The target is the chromosomal replication initiation ATPase DnaA from Sphingopyxis, possibly a single domain of it.

Target sequence: MIPTWYTPPPYIAITDRELVAHIARVHSMTAADLIGPAKHRAVCIVRWRAMKALRDKGRSLSSIARTFNRDHSSVSYALRRAG

Starting antibody, heavy and light variable domains, each numbered sequentially along the chain shown: VH: QVQLQESGAELVRPGASVKLSCKASGYTITQFGTNWVKQRPGQGLEWIGNIVLKIDFTNYNQKFKDKATLTVDKSSNTAYIQLSSPTSEDSAVYYCTRADPFFAYWGQGTTLTVSA VL: DIQLTQSPALMSASPGEKVTMTCSASSSVSELYWYQQKPRSSPKPWIYLTSKLASGVPARFSGSGSGTSYSLTISSMEAEDAATYYCQQQSFGRSTFGGGTKLELK

Folding the sequences together gives this model.
Amino acid sequence: MIPTWYTPPPYIAITDRELVAHIARVHSMTAADLIGPAKHRAVCIVRWRAMKALRDKGRSLSSIARTFNRDHSSVSYALRRAG
Amino acid sequence: QVQLQESGAELVRPGASVKLSCKASGYTITQFGTNWVKQRPGQGLEWIGNIVLKIDFTNYNQKFKDKATLTVDKSSNTAYIQLSSPTSEDSAVYYCTRADPFFAYWGQGTTLTVSA
Amino acid sequence: DIQLTQSPALMSASPGEKVTMTCSASSSVSELYWYQQKPRSSPKPWIYLTSKLASGVPARFSGSGSGTSYSLTISSMEAEDAATYYCQQQSFGRSTFGGGTKLELK
Repeated sequence: MIPTWYTPPPYIAITDRELVAHIARVHSMTAADLIGPAKHRAVCIVRWRAMKALRDKGRSLSSIARTFNRDHSSVSYALRRAG
Repeated sequence: QVQLQESGAELVRPGASVKLSCKASGYTITQFGTNWVKQRPGQGLEWIGNIVLKIDFTNYNQKFKDKATLTVDKSSNTAYIQLSSPTSEDSAVYYCTRADPFFAYWGQGTTLTVSA
Repeated sequence: DIQLTQSPALMSASPGEKVTMTCSASSSVSELYWYQQKPRSSPKPWIYLTSKLASGVPARFSGSGSGTSYSLTISSMEAEDAATYYCQQQSFGRSTFGGGTKLELK
């Protein structure tokens, strides 16, 4: 399930990194902002939404954790918050 | 079709607060960052701030944090910028624009003139 | 905030000349964008993600760069290319613009 606030590019298959980048740009952020260590509330909310988008695309918790350089428990927490 | 329609030109006296509007159509304004940009005559573009109501986020250029207030009314799908205590330095064109993937959609601009 | 410095502020070119303008960032950026603006008009998206042309932009335009140093190039100047060009970056929900390069037809 793709979040309603995200519109995928009409012409290409979206890689996991590209999906994260598009979700970031909707908020005037970058993929680097979301993958990096920043803890600002707004950045965290968008990061959690990006993780949820990957989960809805069928990615495992381990795959999402690798994409965001996070541990499994951080991803589990984020998915509860993004729901 | 995505469009941003800004309010008409304004002429105000110094000190009289003014509120400019930016009505979005073709999308839900609360789900995207709405950014405001100032351009004085013959000058460059200055970013004022970004508001993303869905995540309760508003961020301002330091230069404008005591000048500008950004709001969004979700029922009318409209963003607003309020300028406090205008001076002649505030005379400019004010643009609203949407982030996706960068500033792809711009309003037509609102000319604000602050009289002497 | 990241400062973007564009050079030159003003330049002229004859039809057919190669044009190059630069945008220098005070620290490394991950995504850089360019806009074209003509008098009495809103800025138009021109180049995104450093090197990708926005819809409708002629192939004579190109963008390049990384880190702190970026450029916009026109392989062969045309009269319609006379405009002001702005670079822009965004991160953490904030944005900055360069001061602009005004390109005039000689």

All structures and binding changes below are computed: a structure prediction model judges each variant's interface, and nothing here is measured.

## Mutant 1: light Glu31, Gln90 and Ser91

Leucine in place of light Glu31 (CDR-L1), tryptophan in place of light Gln90 and valine in place of light Ser91 (both CDR-L3) are together predicted to be strongly harmful. In the template, Glu31 forms a salt bridge with target Arg25 and rests against target Thr30. Gln90 lies against target Ser28, and Ser91 makes only slight contact with target Ser28, Met29 and Asp33. The mutant's predicted pose is too uncertain to read new contacts from. One likely factor is that leucine cannot answer the positive charge of Arg25, but the three substitutions are not separated. The starting design remains the template.

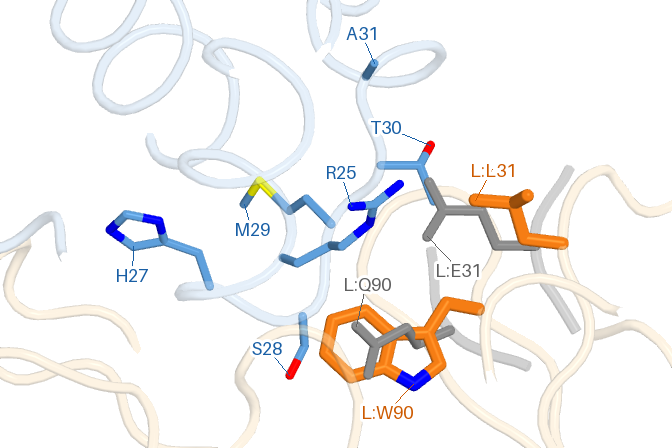
Tryptophan in place of light Gln90 and leucine in place of light Glu31 (old side chains gray, new ones orange), laid onto the earlier design's pose, with target Arg25, His27, Ser28, Met29, Thr30 and Ala31 in blue. Only one of the repeated predictions is pictured each time, with dashes for its possible hydrogen bonds; the discussion ignores those that don't recur across predictions.

## Mutant 2: heavy Ala99 and light Leu49

This mutant combines glycine in place of heavy Ala99 (CDR-H3) with tyrosine in place of light Leu49 (CDR-L2), and the pair is predicted to be harmful. Before the change, Ala99 sits against target Ser28 and Leu49 against target Arg25. Again the new pose is not dependable enough to show what replaces those contacts. Glycine has no side chain to offer Ser28, which may contribute, though the effect of the tyrosine cannot be told apart from it. The template is unchanged.

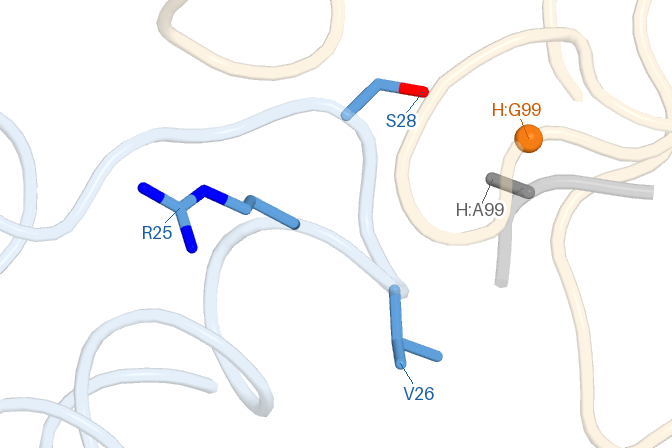
Glycine in place of heavy Ala99, with target Arg25, Val26 and Ser28.

## Mutant 3: light Ser91

Threonine in place of light Ser91 (CDR-L3), tested alone, is predicted to be harmful. The serine's light contact with target Ser28, Met29 and Asp33 shrinks to a slight one with Asp33. Elsewhere, light Gln90 gains a hydrogen bond to the backbone of target Ser28 and heavy Phe57 reaches target Met29. Against that, heavy Asn35 loses its hydrogen bond to Ser28, and heavy Ala99 loses its contact with the same residue. The contacts do not show why one extra methyl group should disturb the heavy chain. Serine stays in the template.

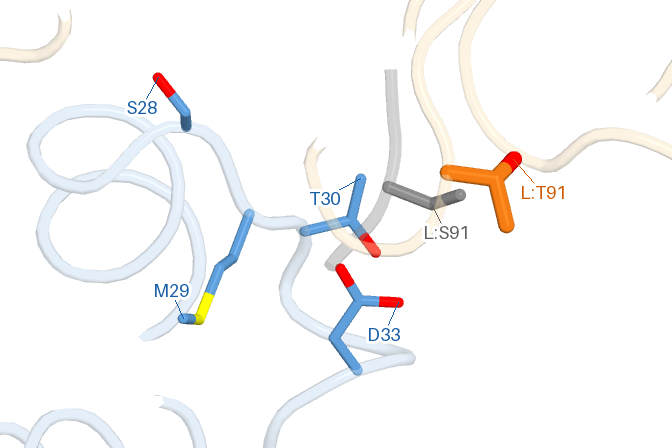
Threonine in place of light Ser91, with target Ser28, Met29, Thr30 and Asp33.

## Mutant 4: heavy Phe32 and Asn35

Methionine in place of heavy Phe32 and tyrosine in place of heavy Asn35, both in CDR-H1, are predicted to be helpful as a pair. The antibody shifts on the target. Position 32 moves from target Val26 to target Trp5, while position 35 exchanges a hydrogen bond to target Ser28 for simple contact with it. Heavy Asn50 now hydrogen-bonds to Ser28, heavy Phe57 meets target Met29, and heavy Phe102 meets target Pro9. The costs are the light Glu31 salt bridge and the light Leu49 contact, both with target Arg25, and the heavy Ala99 contact with Ser28. The added hydrophobic contacts plausibly outweigh these losses, but neither substitution can claim the gain. Both enter the template.

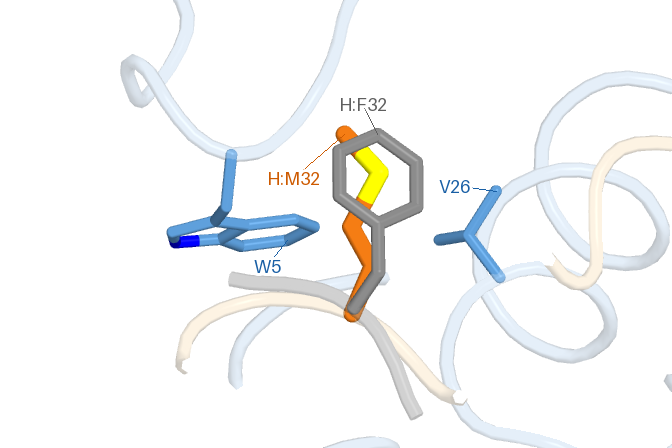
Methionine in place of heavy Phe32, with target Trp5 and Val26.

## Mutant 5: heavy Pro101, light Leu49 and light Gln90

Three substitutions arrive together: leucine in place of heavy Pro101 (CDR-H3), valine in place of light Leu49 (CDR-L2) and threonine in place of light Gln90 (CDR-L3). The set is predicted to be helpful. Heavy position 101 moves from target His22 and Arg25 to target Glu18, Ala21 and His22, and heavy Met32 now also touches target Val26. The light chain gives ground. Valine 49 has no steady contact where leucine touched Ala21, and threonine 90 keeps only Ser28, losing the glutamine's hydrogen bonds to Arg25 and to the backbone of Met29. Leucine's nonpolar side chain suits Ala21, so it may be part of the gain, but the trio is not dissected. All three are carried forward.

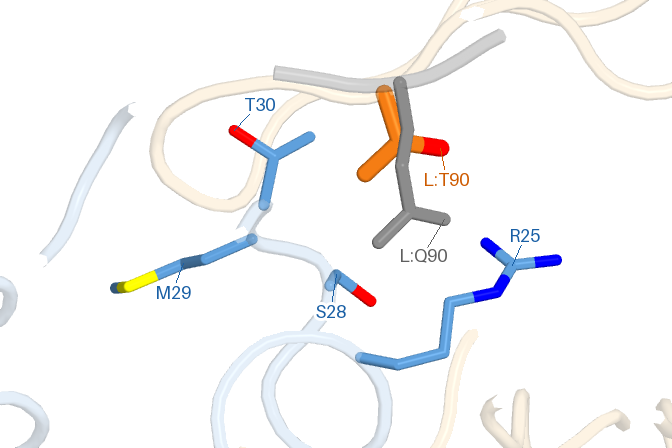
Threonine in place of light Gln90, with target Arg25, Ser28, Met29 and Thr30.

## Mutant 6: heavy Tyr35 and Phe102

With leucine in place of heavy Tyr35 (CDR-H1) and arginine in place of heavy Phe102 (CDR-H3), the mutant is predicted to be harmful. Neither site has much direct contact to lose: position 35 grazes target Ser28 before and after, and position 102 goes from a faint touch on target Glu18 to one on target Pro9. The larger changes lie nearby. Heavy Leu101 leaves Glu18 and Ala21, and heavy Ala99 swaps Arg25 for Val26. Heavy Ile55 gains His27, but heavy Lys54 ends up close to target Arg49, where two positive charges probably repel. The template keeps Tyr35 and Phe102.

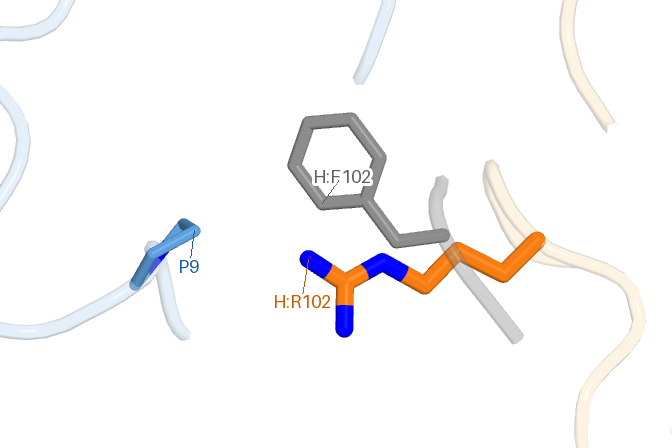
Arginine in place of heavy Phe102, the old binder laid onto the new pose, with target Pro9.

## Mutant 7: heavy Gly33 and light Ser91

Alanine in place of heavy Gly33 (CDR-H1) and asparagine in place of light Ser91 (CDR-L3) are jointly predicted to be harmless, with no real change either way. Alanine keeps the backbone-to-backbone hydrogen bond with target Val26 and adds contact with target His27. Asparagine still makes only slight contact with target Asp33, without the serine's touch on Ser28. Heavy Leu101 exchanges Glu18 for Arg25. With the main backbone bond intact, a near-neutral result is unsurprising. Neither substitution is adopted.

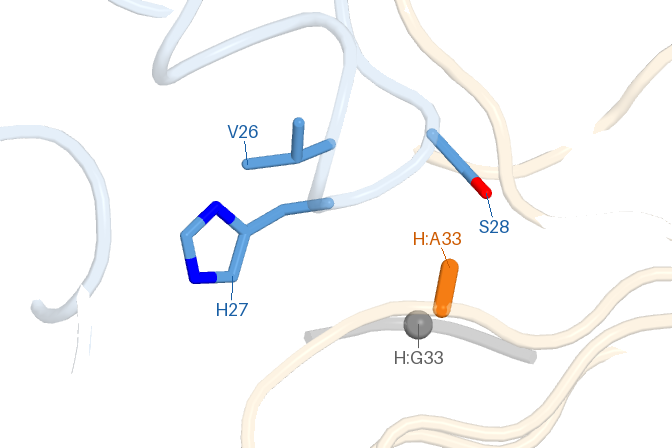
Alanine in place of heavy Gly33, with target Val26, His27 and Ser28.

## Mutant 8: heavy Phe57 and light Tyr33

Here threonine replaces heavy Phe57 (CDR-H2) and leucine replaces light Tyr33 (CDR-L1); the double mutant is predicted to be strongly harmful. Phe57 lies against target Met29 and Ala42, whereas threonine manages only a faint touch on Ala42. Leucine 33 still contacts target Arg25, as tyrosine does. Heavy Lys54 also comes up against Arg49, like charge to like charge. The loss of a large aromatic surface beside Met29 is a reasonable suspect, although the leucine's share stays unknown. The template stands.

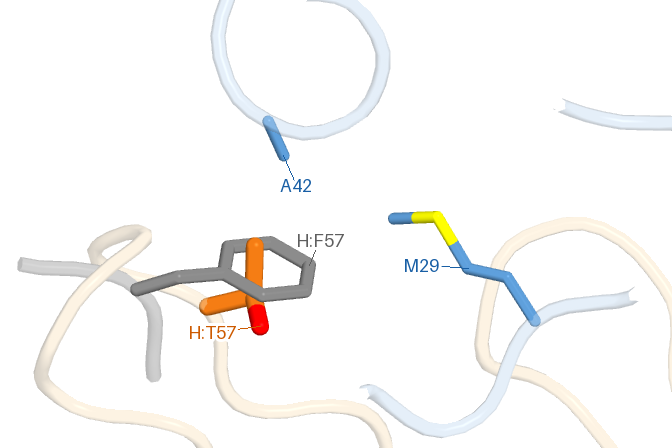
Threonine in place of heavy Phe57, with target Met29 and Ala42.

## Mutant 9: heavy Met32, Ile55 and Ala99

Tryptophan in place of heavy Met32 (CDR-H1), leucine in place of heavy Ile55 (CDR-H2) and glutamate in place of heavy Ala99 (CDR-H3) are, in combination, predicted to be strongly harmful. Tryptophan trades target Trp5 for Thr7 and His22 while keeping Tyr6 and Val26. Leucine 55 touches His27 and Arg49, giving up the backbone hydrogen bond to Arg41 and the contact with Ile45 that isoleucine has. Glutamate gains a salt bridge with Arg25, and heavy Phe103 reaches Tyr11, yet heavy Gly33 loses its backbone bond with Val26. The new charge pair apparently does not repay those losses. None of the three is kept.

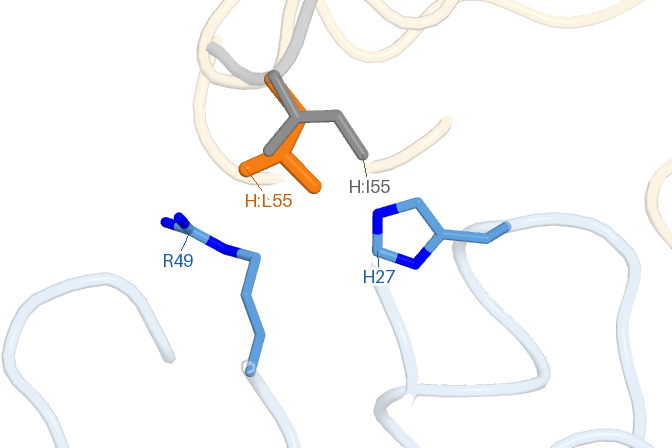
Leucine in place of heavy Ile55, the old binder laid onto the new pose, with target His27 and Arg49.

## Mutant 10: heavy Asp100, light Tyr48 and light Phe92

Arginine in place of heavy Asp100 (CDR-H3), proline in place of light Tyr48 (framework) and leucine in place of light Phe92 (CDR-L3) are predicted to be harmful together. Asp100 contacts target His22; arginine only brushes Thr7, Arg25 and Val26. Position 48 has no steady contact in either version, and leucine 92 retains every phenylalanine contact: Asp33, Ala38, Val43 and the backbone hydrogen bond to Asp33. Light Glu31 regains its salt bridge with Arg25, light Ser91 bonds to Asp33 and heavy Tyr35 meets Ser28, but heavy Ala99 loses Arg25 and heavy Leu101 loses Glu18 and Ala21. A positive side chain near Arg25 is probably unwelcome. The template does not change.

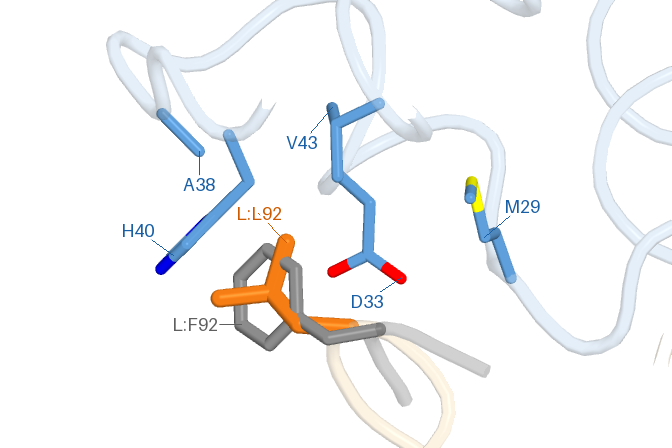
Leucine in place of light Phe92, with target Met29, Asp33, Ala38, His40 and Val43.

## Mutant 11: heavy Phe57

Tyrosine in place of heavy Phe57 (CDR-H2), a single substitution, is predicted to be harmful. The ring still meets target Met29 and Ala42, and the only listed loss is distant: light Thr90 no longer touches Ser28. Tyrosine adds a polar hydroxyl to a side chain facing nonpolar neighbors, which may be the problem. Phenylalanine stays.

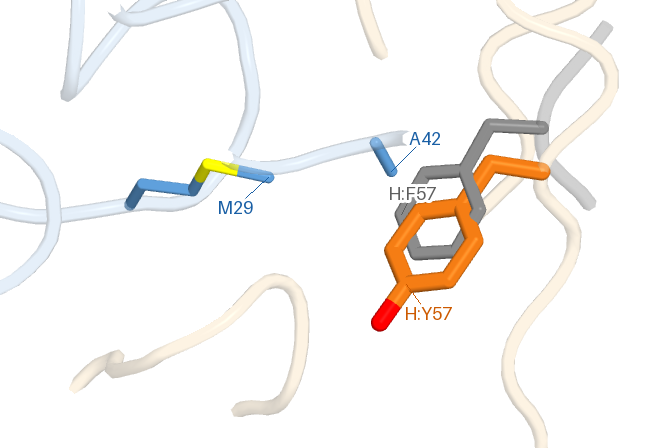
Tyrosine in place of heavy Phe57, with target Met29 and Ala42.

## Mutant 12: heavy Phe57 and light Tyr33

The same tyrosine in place of heavy Phe57 now comes with phenylalanine in place of light Tyr33 (CDR-L1), and the pair is predicted to be harmful. Position 57 holds target Met29 and Ala42, and position 33 holds target Arg25, just as in the template. The contacts therefore do not explain the result. Neither substitution is carried forward.

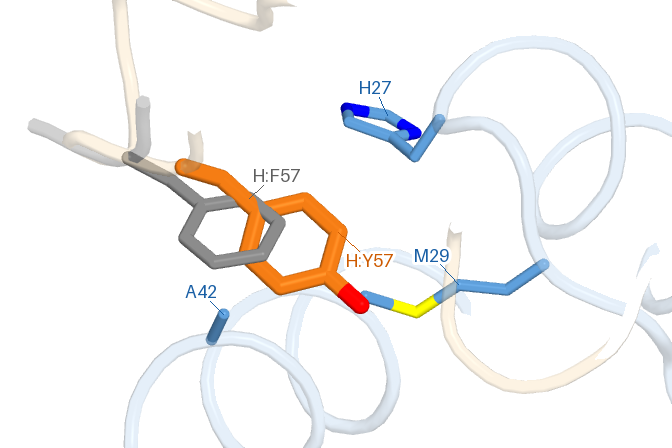
Tyrosine in place of heavy Phe57, with target His27, Met29 and Ala42.

## Mutant 13: heavy Asn50 and Asp100

Glycine in place of heavy Asn50 (CDR-H2) and valine in place of heavy Asp100 (CDR-H3) are predicted to be strongly harmful as a pair. Asn50's slight contact with target His27 and Ser28 disappears, as does Asp100's contact with His22. The pose shifts, and heavy Gly33 loses its backbone bond with Val26, heavy Ala99 loses Arg25, and heavy Leu101 loses Glu18. A new Tyr35 hydrogen bond to Ser28 and a restored Glu31 salt bridge with Arg25 do not compensate. Glycine's missing side chain may matter, but the two changes remain tangled. The template is retained.

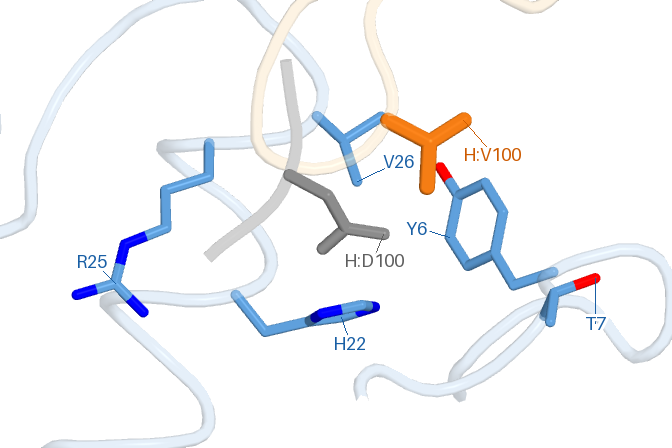
Valine in place of heavy Asp100, with target Tyr6, Thr7, His22, Arg25 and Val26.

## Mutant 14: light Glu31 and Phe92

Glutamine in place of light Glu31 (CDR-L1) and methionine in place of light Phe92 (CDR-L3) are together predicted to be strongly harmful. Glu31's contact with target Thr30 fades to a graze. Methionine preserves all of Phe92's contacts with Asp33, Ala38 and Val43, including the backbone hydrogen bond, and light Ser91 even gains one to Asp33. Glutamine's lack of negative charge near Arg25 could weaken the interface, though so large a drop is not explained by the contacts. Both original residues remain.

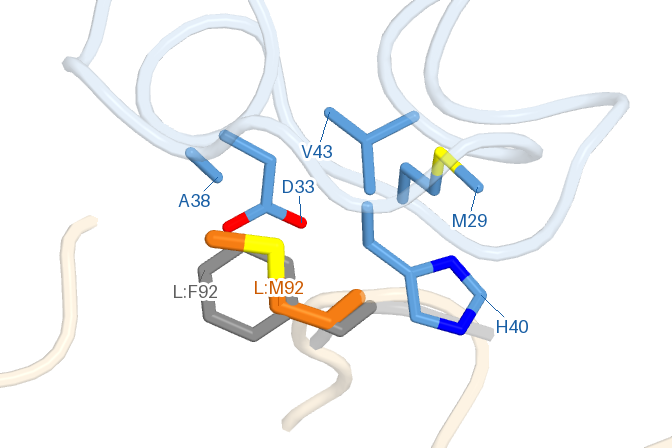
Methionine in place of light Phe92, with target Met29, Asp33, Ala38, His40 and Val43.

## Mutant 15: heavy Tyr35

Asparagine in place of heavy Tyr35 (CDR-H1), on its own, is predicted to be helpful. It restores the residue found in the starting antibody, now in a changed setting. Tyrosine only grazes target Ser28, whereas asparagine hydrogen-bonds to it. Heavy Ile55 also gains Ala42, and light Ser91 gains a hydrogen bond to Asp33. A polar side chain facing polar Ser28 is a sensible reading of the gain. This mutant becomes the template.

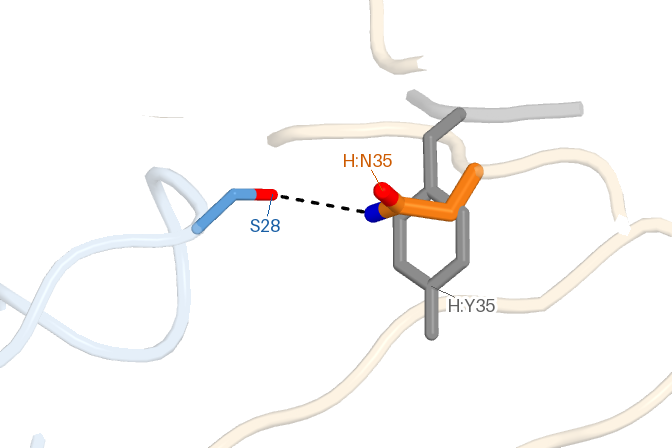
Asparagine in place of heavy Tyr35, with target Ser28.

## The best design and its lessons

The last template is the best design overall, and its predicted improvement over the start is large. It differs from the start by heavy Met32 and Leu101 and light Val49 and Thr90.

Best design: VH: QVQLQESGAELVRPGASVKLSCKASGYTITQMGTNWVKQRPGQGLEWIGNIVLKIDFTNYNQKFKDKATLTVDKSSNTAYIQLSSPTSEDSAVYYCTRADLFFAYWGQGTTLTVSA VL: DIQLTQSPALMSASPGEKVTMTCSASSSVSELYWYQQKPRSSPKPWIYVTSKLASGVPARFSGSGSGTSYSLTISSMEAEDAATYYCQQTSFGRSTFGGGTKLELK

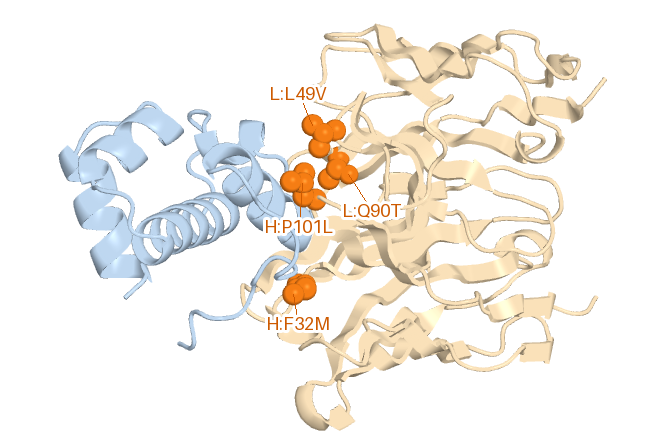
The whole final complex, target pale blue and binder pale orange, with the side chains that differ from the start as orange spheres.

The predictions favor a nonpolar heavy-chain surface with a few well-placed polar contacts. Heavy 57 wants phenylalanine against target Met29 and Ala42: tyrosine alone is predicted to hurt, and threonine appears in a strongly harmful pair. Heavy 101 seems to suit leucine beside Ala21 and His22, and heavy 32 methionine beside Val26, though both came in with other changes. Heavy 35 favors asparagine, bonded to Ser28, over tyrosine in the later setting.

Heavy Gly33 supplies a backbone bond to Val26, and alanine there looks tolerable. On the light chain, serine at 91 is preferred to threonine, while asparagine appears harmless. Glu31 is best left acidic near Arg25, and Phe92 left alone, although their replacements were tested only in groups.

What to avoid, with the same caution about grouped changes, is extra positive charge near target Arg25 or Arg49, and any new contact, even a salt bridge, bought by giving up the Val26 backbone bond.